The target was General transcription factor 3C polypeptide 3, from Arachnida.

Target sequence: MDQNEEYGEYMCILKEHPNDPFAIFCVGITFIHMACQKFATKRHFLTIQGFEFLVRYSKMKGENQETFYNIGRALHQLGIKDAAIHYYKKALFSSPLITGPERDIFDLRREIAYNLCLIYQASGAMDLVYMYSRKYIVV

Starting minibinder sequence: MSFNFSEKEVDKIVEEILKKHPEWDEEKVREAVKVIFEVTSVSDLNEFADNFYELYEFIASDDGDDDDDDDFKEFFDIFKEVIQILRKQ

Predicted structure:
Amino acid sequence: MDQNEEYGEYMCILKEHPNDPFAIFCVGITFIHMACQKFATKRHFLTIQGFEFLVRYSKMKGENQETFYNIGRALHQLGIKDAAIHYYKKALFSSPLITGPERDIFDLRREIAYNLCLIYQASGAMDLVYMYSRKYIVV
Amino acid sequence: MSFNFSEKEVDKIVEEILKKHPEWDEEKVREAVKVIFEVTSVSDLNEFADNFYELYEFIASDDGDDDDDDDFKEFFDIFKEVIQILRKQ
């Protein structure tokens, strides 16, 4: 299936389920995945649409640690590192999910800090790598 | 806008943009207009525009200097013009 046919199918899904947050999230993630493929032919369109629907998902479910983390991961996969850092920091300083059944076990601060360290290590900001690793990863 | 635009309305917006930006490729402009119409058929135009400008600011910053970033910026500039025209209507 080429990307034009996949694009049309995902827009059809959104039209059938315009207010289902799970459908919006899944379609948003799929757009991001398609945009990350090396031979993507509509990468710019897919990037804009993926980001739009992930932000919309965050607003529907609540702007919280989990939804900011998901946006940060998408931006990180796209290579938009400054935007990824912005959203990882928003996630890191947000409260854990209140509605999660086991939120203490699923607190994402360690995962977020690890991804921040990956970005900072790649840019040579080792003081930040040490600080985030010490505070959130090494207990 | 809560309605889909006809092909006639796409043509009008493309023509208006190319009058301002005759250096831009017509097919790139036409595709951008069509994508925005598709997105706004399921999303609010102003909310979409706010999200677009947030992303645009990160991409337009000086963090990337490779050739792909320049193509990305031109594409986002086209999107910006389409959004501006649609918000004035």

Nothing here was measured: all structures and binding outcomes are computed predictions.

In round 1, the binder change F76E was predicted to bind far worse than the starting design, which remained the baseline. F76, in helix 4, had rested against target I48, and the variant could not be placed reliably on the target. A charged carboxylate was probably a poor partner for that hydrophobic side chain.

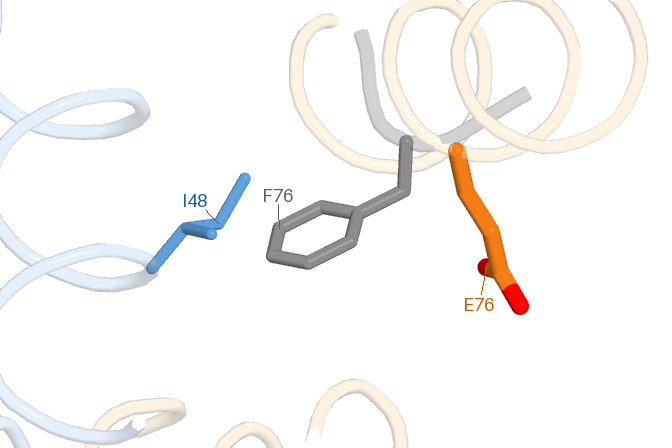
F76E laid onto the earlier design's pose beside target I48, with the old side chain gray, the new one orange and the target residue blue. In every panel, a dashed line is a polar contact in that particular model; the text goes by what most predictions agree on, which may be fewer bonds.

Round 2 combined L55F/F75V, and predicted binding was far worse. In helix 3, position 55 extended its reach from target F51 to T47 and I48 as well. In helix 4, the smaller V75 kept target H44 and F45 but lost I48, as did binder F48. Crowding at one site or lost coverage at the other could have been responsible.

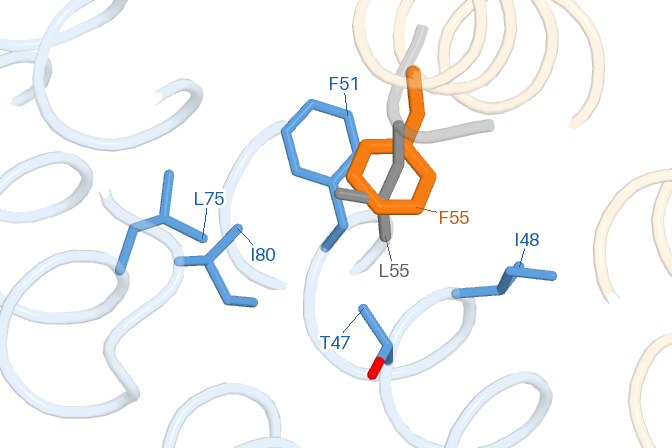
L55F with target T47, I48, F51, L75 and I80.

F79I, in round 3, was predicted to bind worse. The helix 4 phenylalanine had lain against target F45 and I48, whereas isoleucine only grazed F45. Since both side chains are hydrophobic, the result suggested that this position needed the reach or flat face of the ring.

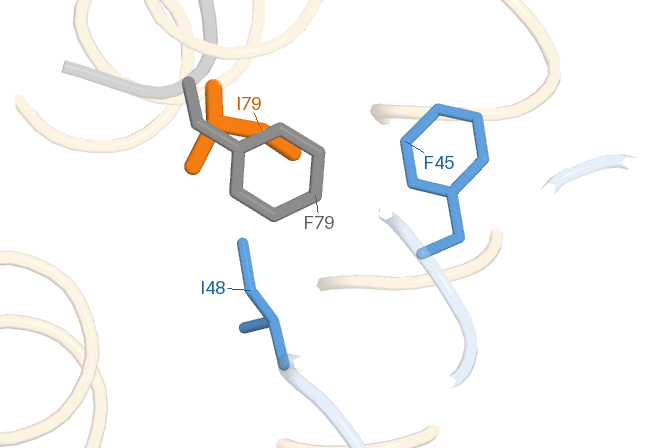
F79I beside target F45 and I48.

Round 4 introduced F48W/L55K, which was predicted to bind far worse. In helix 3, F48 had contacted target I48 and E52, and L55 had met target F51. No dependable model of the new complex emerged. Tryptophan may have been too bulky, or lysine may have brought a charge into a nonpolar patch.

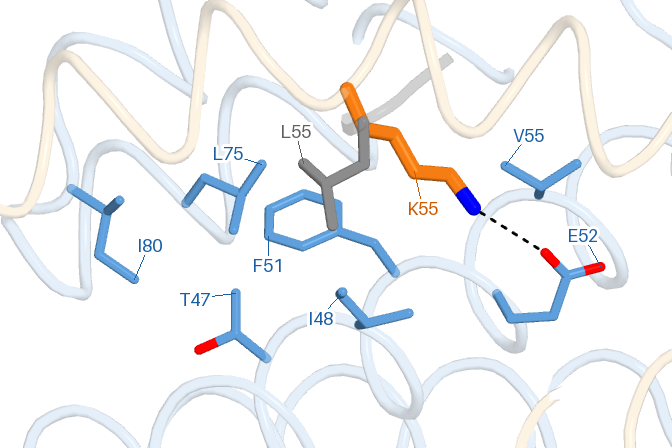
L55K among target T47, I48, F51, E52, V55, L75 and I80.

With F52V/F75H in round 5, the design was predicted to bind worse. V52, in helix 3, scarcely reached target I48, which the phenylalanine had covered. H75 retained target F45 but gave up H44 and I48. A new salt bridge from binder E47 to target K59 came with a close approach to the like-charged target E52. Thinner packing around target I48 was a plausible cause.

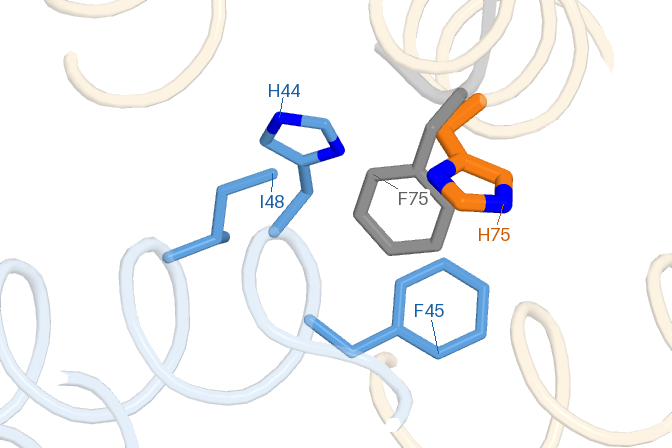
F75H beside target H44, F45 and I48.

Round 6 tested A32G, which was predicted to bind better and became the baseline. The helix 2 alanine had only brushed target F45, and glycine made no consistent contact. Elsewhere, binder E31 and E54 gained hydrogen bonds to target H44 and H86, respectively, while binder V35 lost target Q49. The contacts of position 32 itself did not explain the gain.

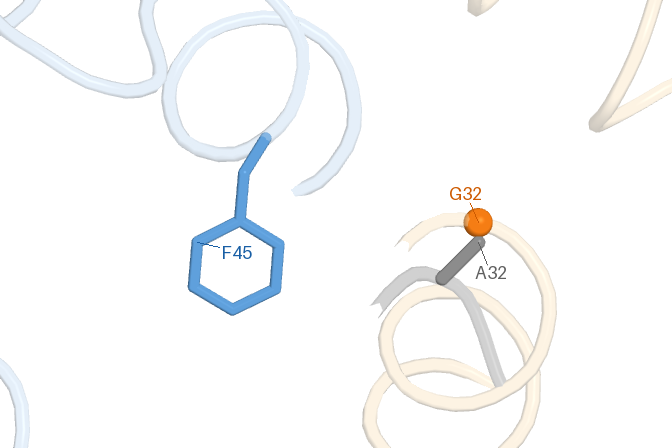
A32G beside target F45.

In round 7, E54L/F76L was predicted to bind far worse than the new baseline, and its placement was uncertain. E54, in helix 3, had formed hydrogen bonds with target H86 and Y87, which a leucine side chain cannot make. F76 had leaned on target H44 in this baseline. Loss of either the polar bonds or the ring could have mattered.

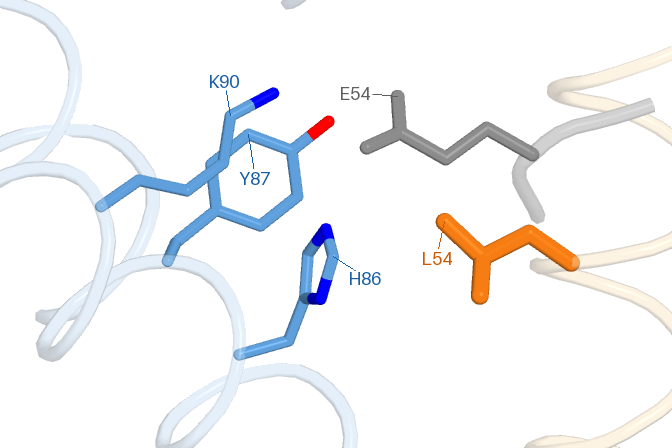
E54L with target H86, Y87 and K90.

Round 8 paired F48S/F72Q and gave far worse predicted binding. F48 had sat against target I48 and E52, and F72, in helix 4, against target R43, H44 and T47. The variant had no well-defined bound arrangement. Replacing two large rings with polar groups probably removed too much nonpolar surface.

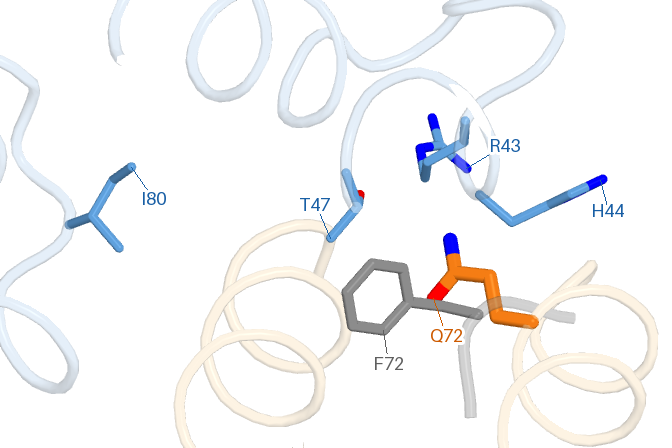
F72Q with target R43, H44, T47 and I80.

The round 9 variant, E38F/F72L, was predicted to bind better, and both changes were carried forward. E38, in helix 2, had hydrogen-bonded to target Y7 and touched target F45. F38 instead nestled among target M11, L14, F31 and F53, a hydrophobic cluster well suited to an aromatic ring. L72 kept only target H44. The binder also shifted, and its E31 traded the hydrogen bond to target H44 for a salt bridge with target K42. Filling the cluster was a likely source of the gain, although neither change was tested alone.

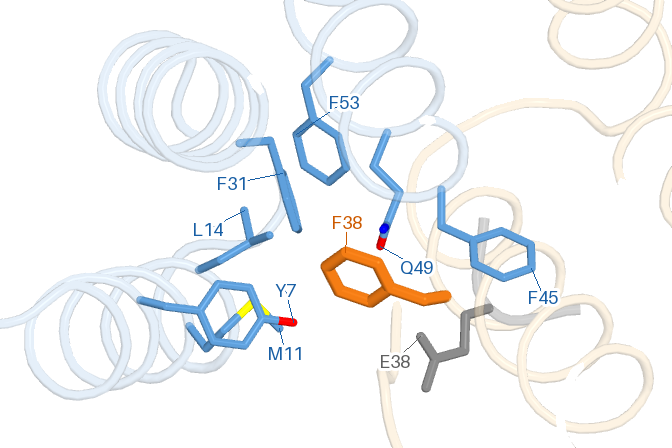
E38F among target Y7, M11, L14, F31, F45, Q49 and F53.

For E54Q/F58T in round 10, predicted binding was far worse, with no reliable placement. Binder E54 had hydrogen-bonded to target H86 and Y87, while F58, a turn further along helix 3, had covered target D82, A83 and H86. Glutamine can still form hydrogen bonds but lacks the charge, and threonine offers much less surface than a ring. Either difference could have loosened this end of the interface.

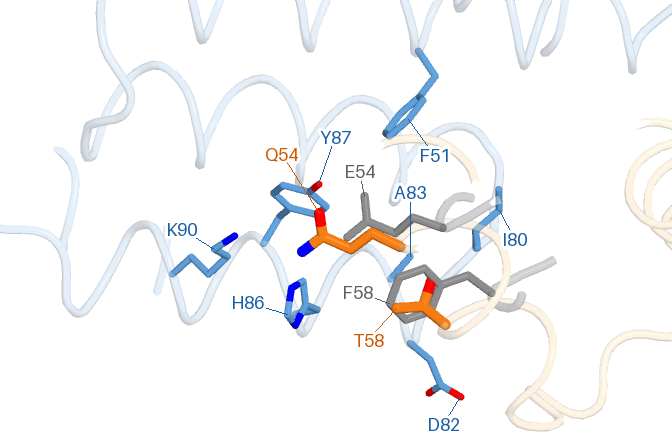
E54Q/F58T with target F51, I80, D82, A83, H86, Y87 and K90.

Round 11 brought G32A/S43T, which was predicted to bind better and became the baseline. The restored alanine, like the glycine it replaced, only skimmed target F45. Loop residue S43 had hydrogen-bonded to target E52, whereas T43 merely brushed target R56. Elsewhere, binder M1 met target P18, and target E52 gained packing from binder N51 and a backbone hydrogen bond with binder F52, while binder F79 lost target I48. The benefit may therefore have been indirect, and glycine at position 32 was evidently not required.

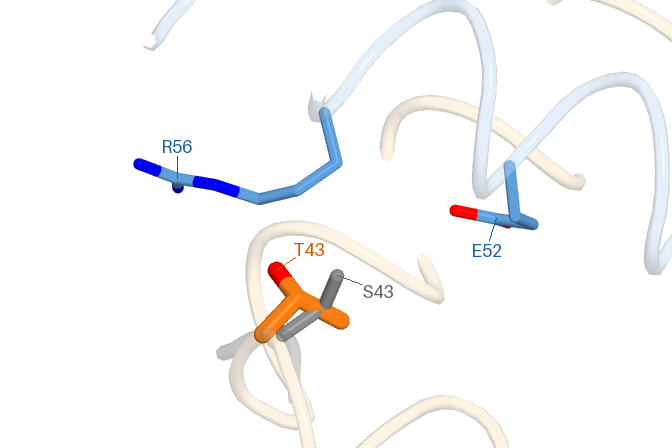
S43T beside target E52 and R56.

D71E, in round 12, was predicted to bind about as well as the baseline and was not retained. Neither acid made a lasting target contact from this helix 4 position, so adding a methylene group while keeping the charge presumably left the interface undisturbed.

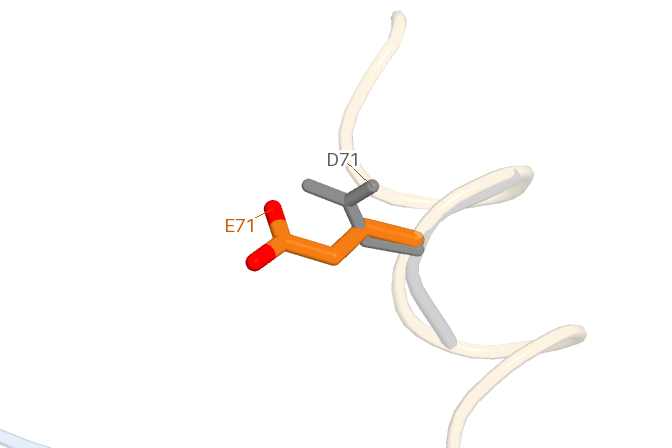
D71E, with no target residue near enough to be drawn.

In round 13, E47Y/F52H was predicted to bind far worse and could not be positioned with confidence. E47, in helix 3, had formed a salt bridge with target R56 and lain alongside target K59. F52 had covered target I48 and shared a backbone hydrogen bond with target E52. The pair removed a complementary charge and made a hydrophobic contact more polar, and either may have contributed.

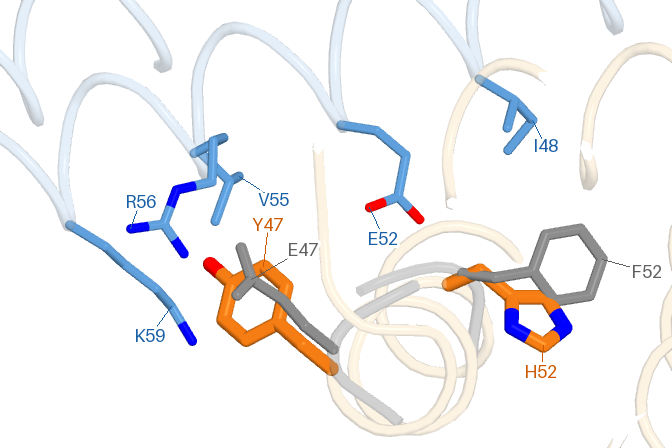
E47Y/F52H laid onto the earlier design's pose, with target I48, E52, V55, R56 and K59.

Round 14 examined F38L/E47L, for which predicted binding was far worse. L38 still met target F31 and F53 but no longer reached M11. L47 stayed against target K59 but could not form the salt bridge with R56. Although binder V42 gained a backbone hydrogen bond to target R56, this apparently did not offset the less completely filled cluster, the missing charge, or both.

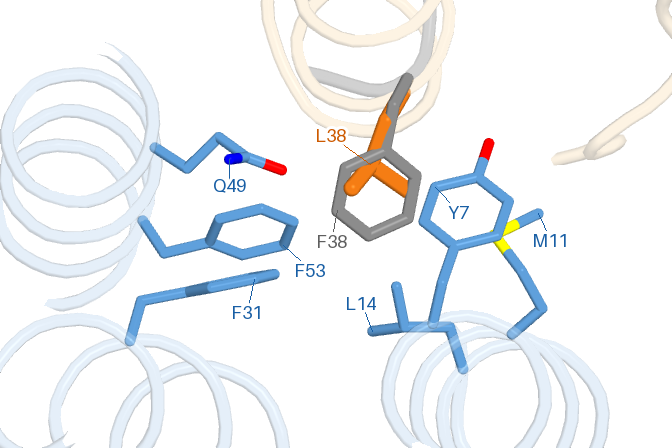
F38L among target Y7, M11, L14, F31, Q49 and F53.

E27L/E54T followed in round 15 and was predicted to bind far worse, leaving the bound arrangement uncertain. E27, in helix 2, had made no regular target contact, whereas E54 had both hydrogen-bonded to and rested on target Y87. The shorter threonine may have failed to reach that tyrosine, though an effect of E27L on the binder's own fold could not be excluded.

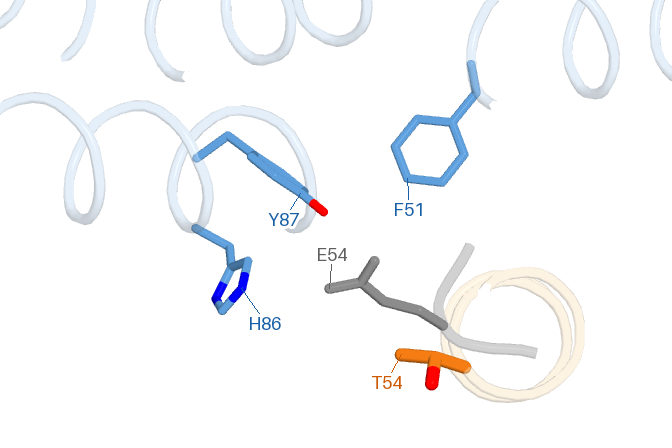
E54T laid onto the earlier design's pose, with target F51, H86 and Y87.

In round 16, N46D left predicted binding essentially unchanged, and the baseline was kept. This helix 3 position had no persistent contact with the target as either an amide or an acid, which probably explained why the added charge mattered little.

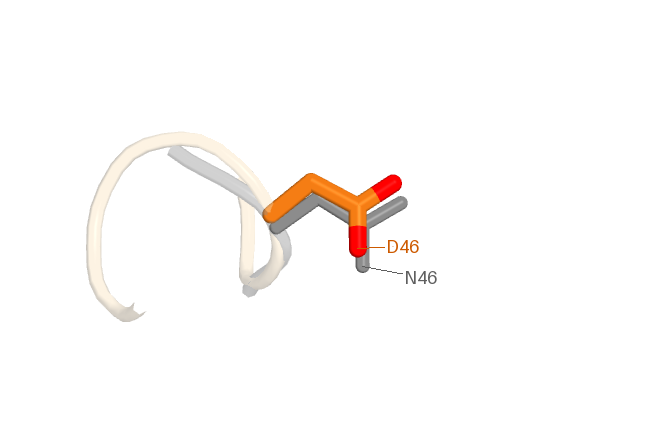
N46D, with no target residue within drawing range.

The round 17 pair, F48L/F58S, was predicted to bind far worse and yielded no trustworthy complex. The two helix 3 rings had covered separate patches, F48 on target I48 and E52, and F58 on target D82, A83 and H86. Shrinking both probably weakened the helix's hold, but their individual shares were unresolved.

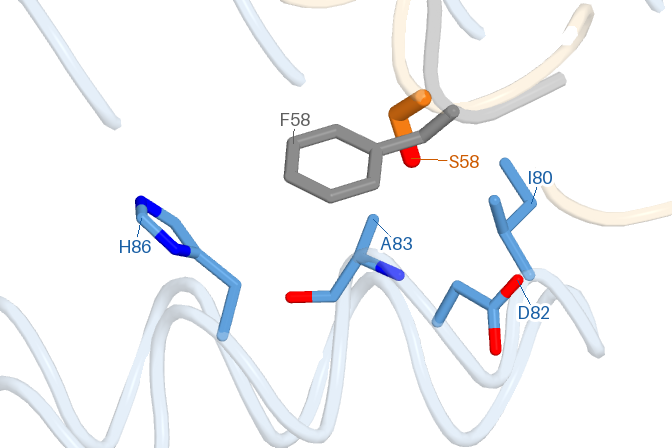
F58S laid onto the earlier design's pose, with target I80, D82, A83 and H86.

Round 18 tested V42L/F52I, which was predicted to bind worse. L42, in helix 2, kept target L14 and F53 and added a backbone hydrogen bond to R56, and I52 still touched target I48. Binder T43 gained a hydrogen bond to target E52, but binder E47 lost its salt bridge with target R56 and binder E54 its packing against target Y87. These mixed shifts offered no clear explanation.

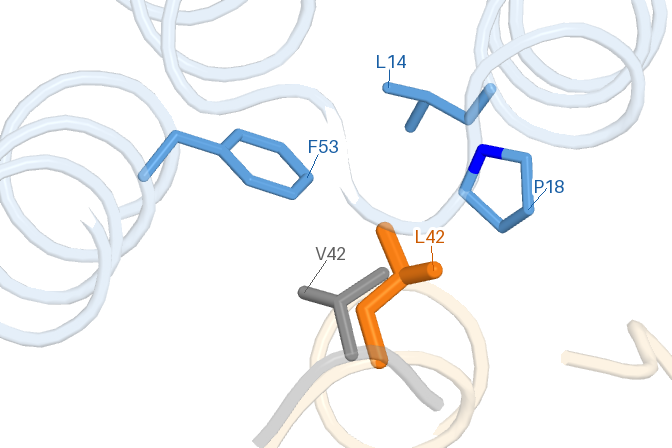
V42L beside target L14, P18 and F53.

With E31D/F52V in round 19, predicted binding was far worse, and the variant's position on the target was unresolved. E31, in helix 2, had formed a salt bridge with target K42 while lying against target F45, and F52 had covered target I48. Both replacements kept the general chemistry but shortened the side chain, suggesting that reach mattered at one or both sites.

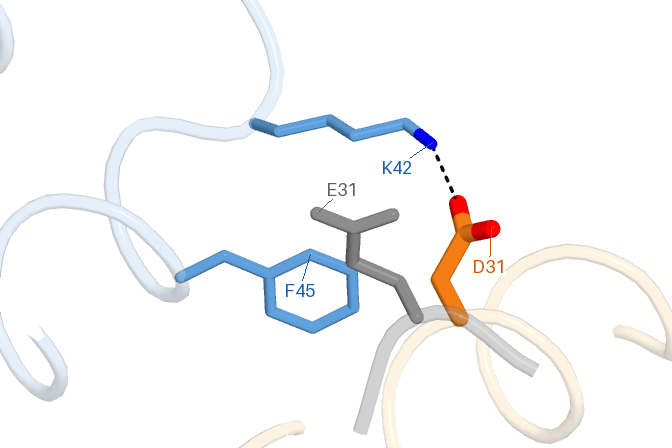
E31D beside target K42 and F45.

The best design was the baseline from round 11, which was predicted to bind far better than the start and had a confidently modelled interface. It carried E38F/S43T/F72L, position 32 having returned to alanine.

Final sequence: MSFNFSEKEVDKIVEEILKKHPEWDEEKVREAVKVIFFVTSVTDLNEFADNFYELYEFIASDDGDDDDDDDLKEFFDIFKEVIQILRKQ

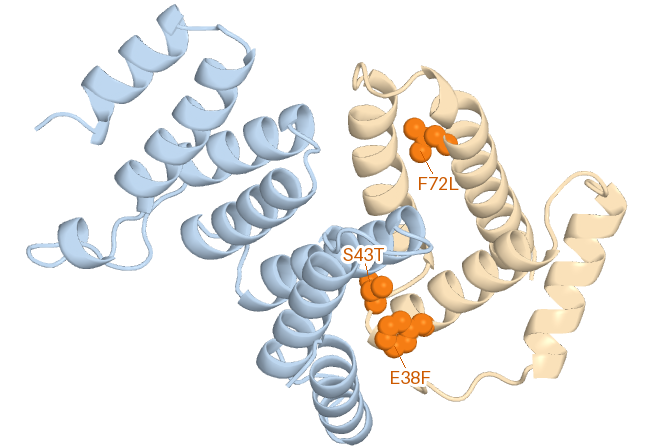
The whole final complex, with the target pale blue, the binder pale orange and the side chains of E38F/S43T/F72L as orange spheres.

Overall, the predictions favored a broad hydrophobic face over target H44, F45, I48 and F51, supplied by binder F48, F52, L55, F75 and F79, with leucine acceptable at position 72. On either side, they favored an aromatic ring at binder position 38, against target M11, F31 and F53, and another at position 58, against target D82, A83 and H86. The preferred polar contacts came from binder glutamates, with E31 paired to target K42, E47 to target R56 and E54 to target Y87.

The clearest things to avoid were an acid at binder position 76 and a trade of the ring at 79 for isoleucine, each of which lowered predicted binding on its own. The predictions also disfavored shrinking the retained interface rings or making them polar, enlarging positions 48 or 55, placing a charge at 55, and shortening or neutralizing the three glutamates, although that evidence came only from paired changes. Conservative changes at binder positions 46 and 71, away from the target, made little predicted difference.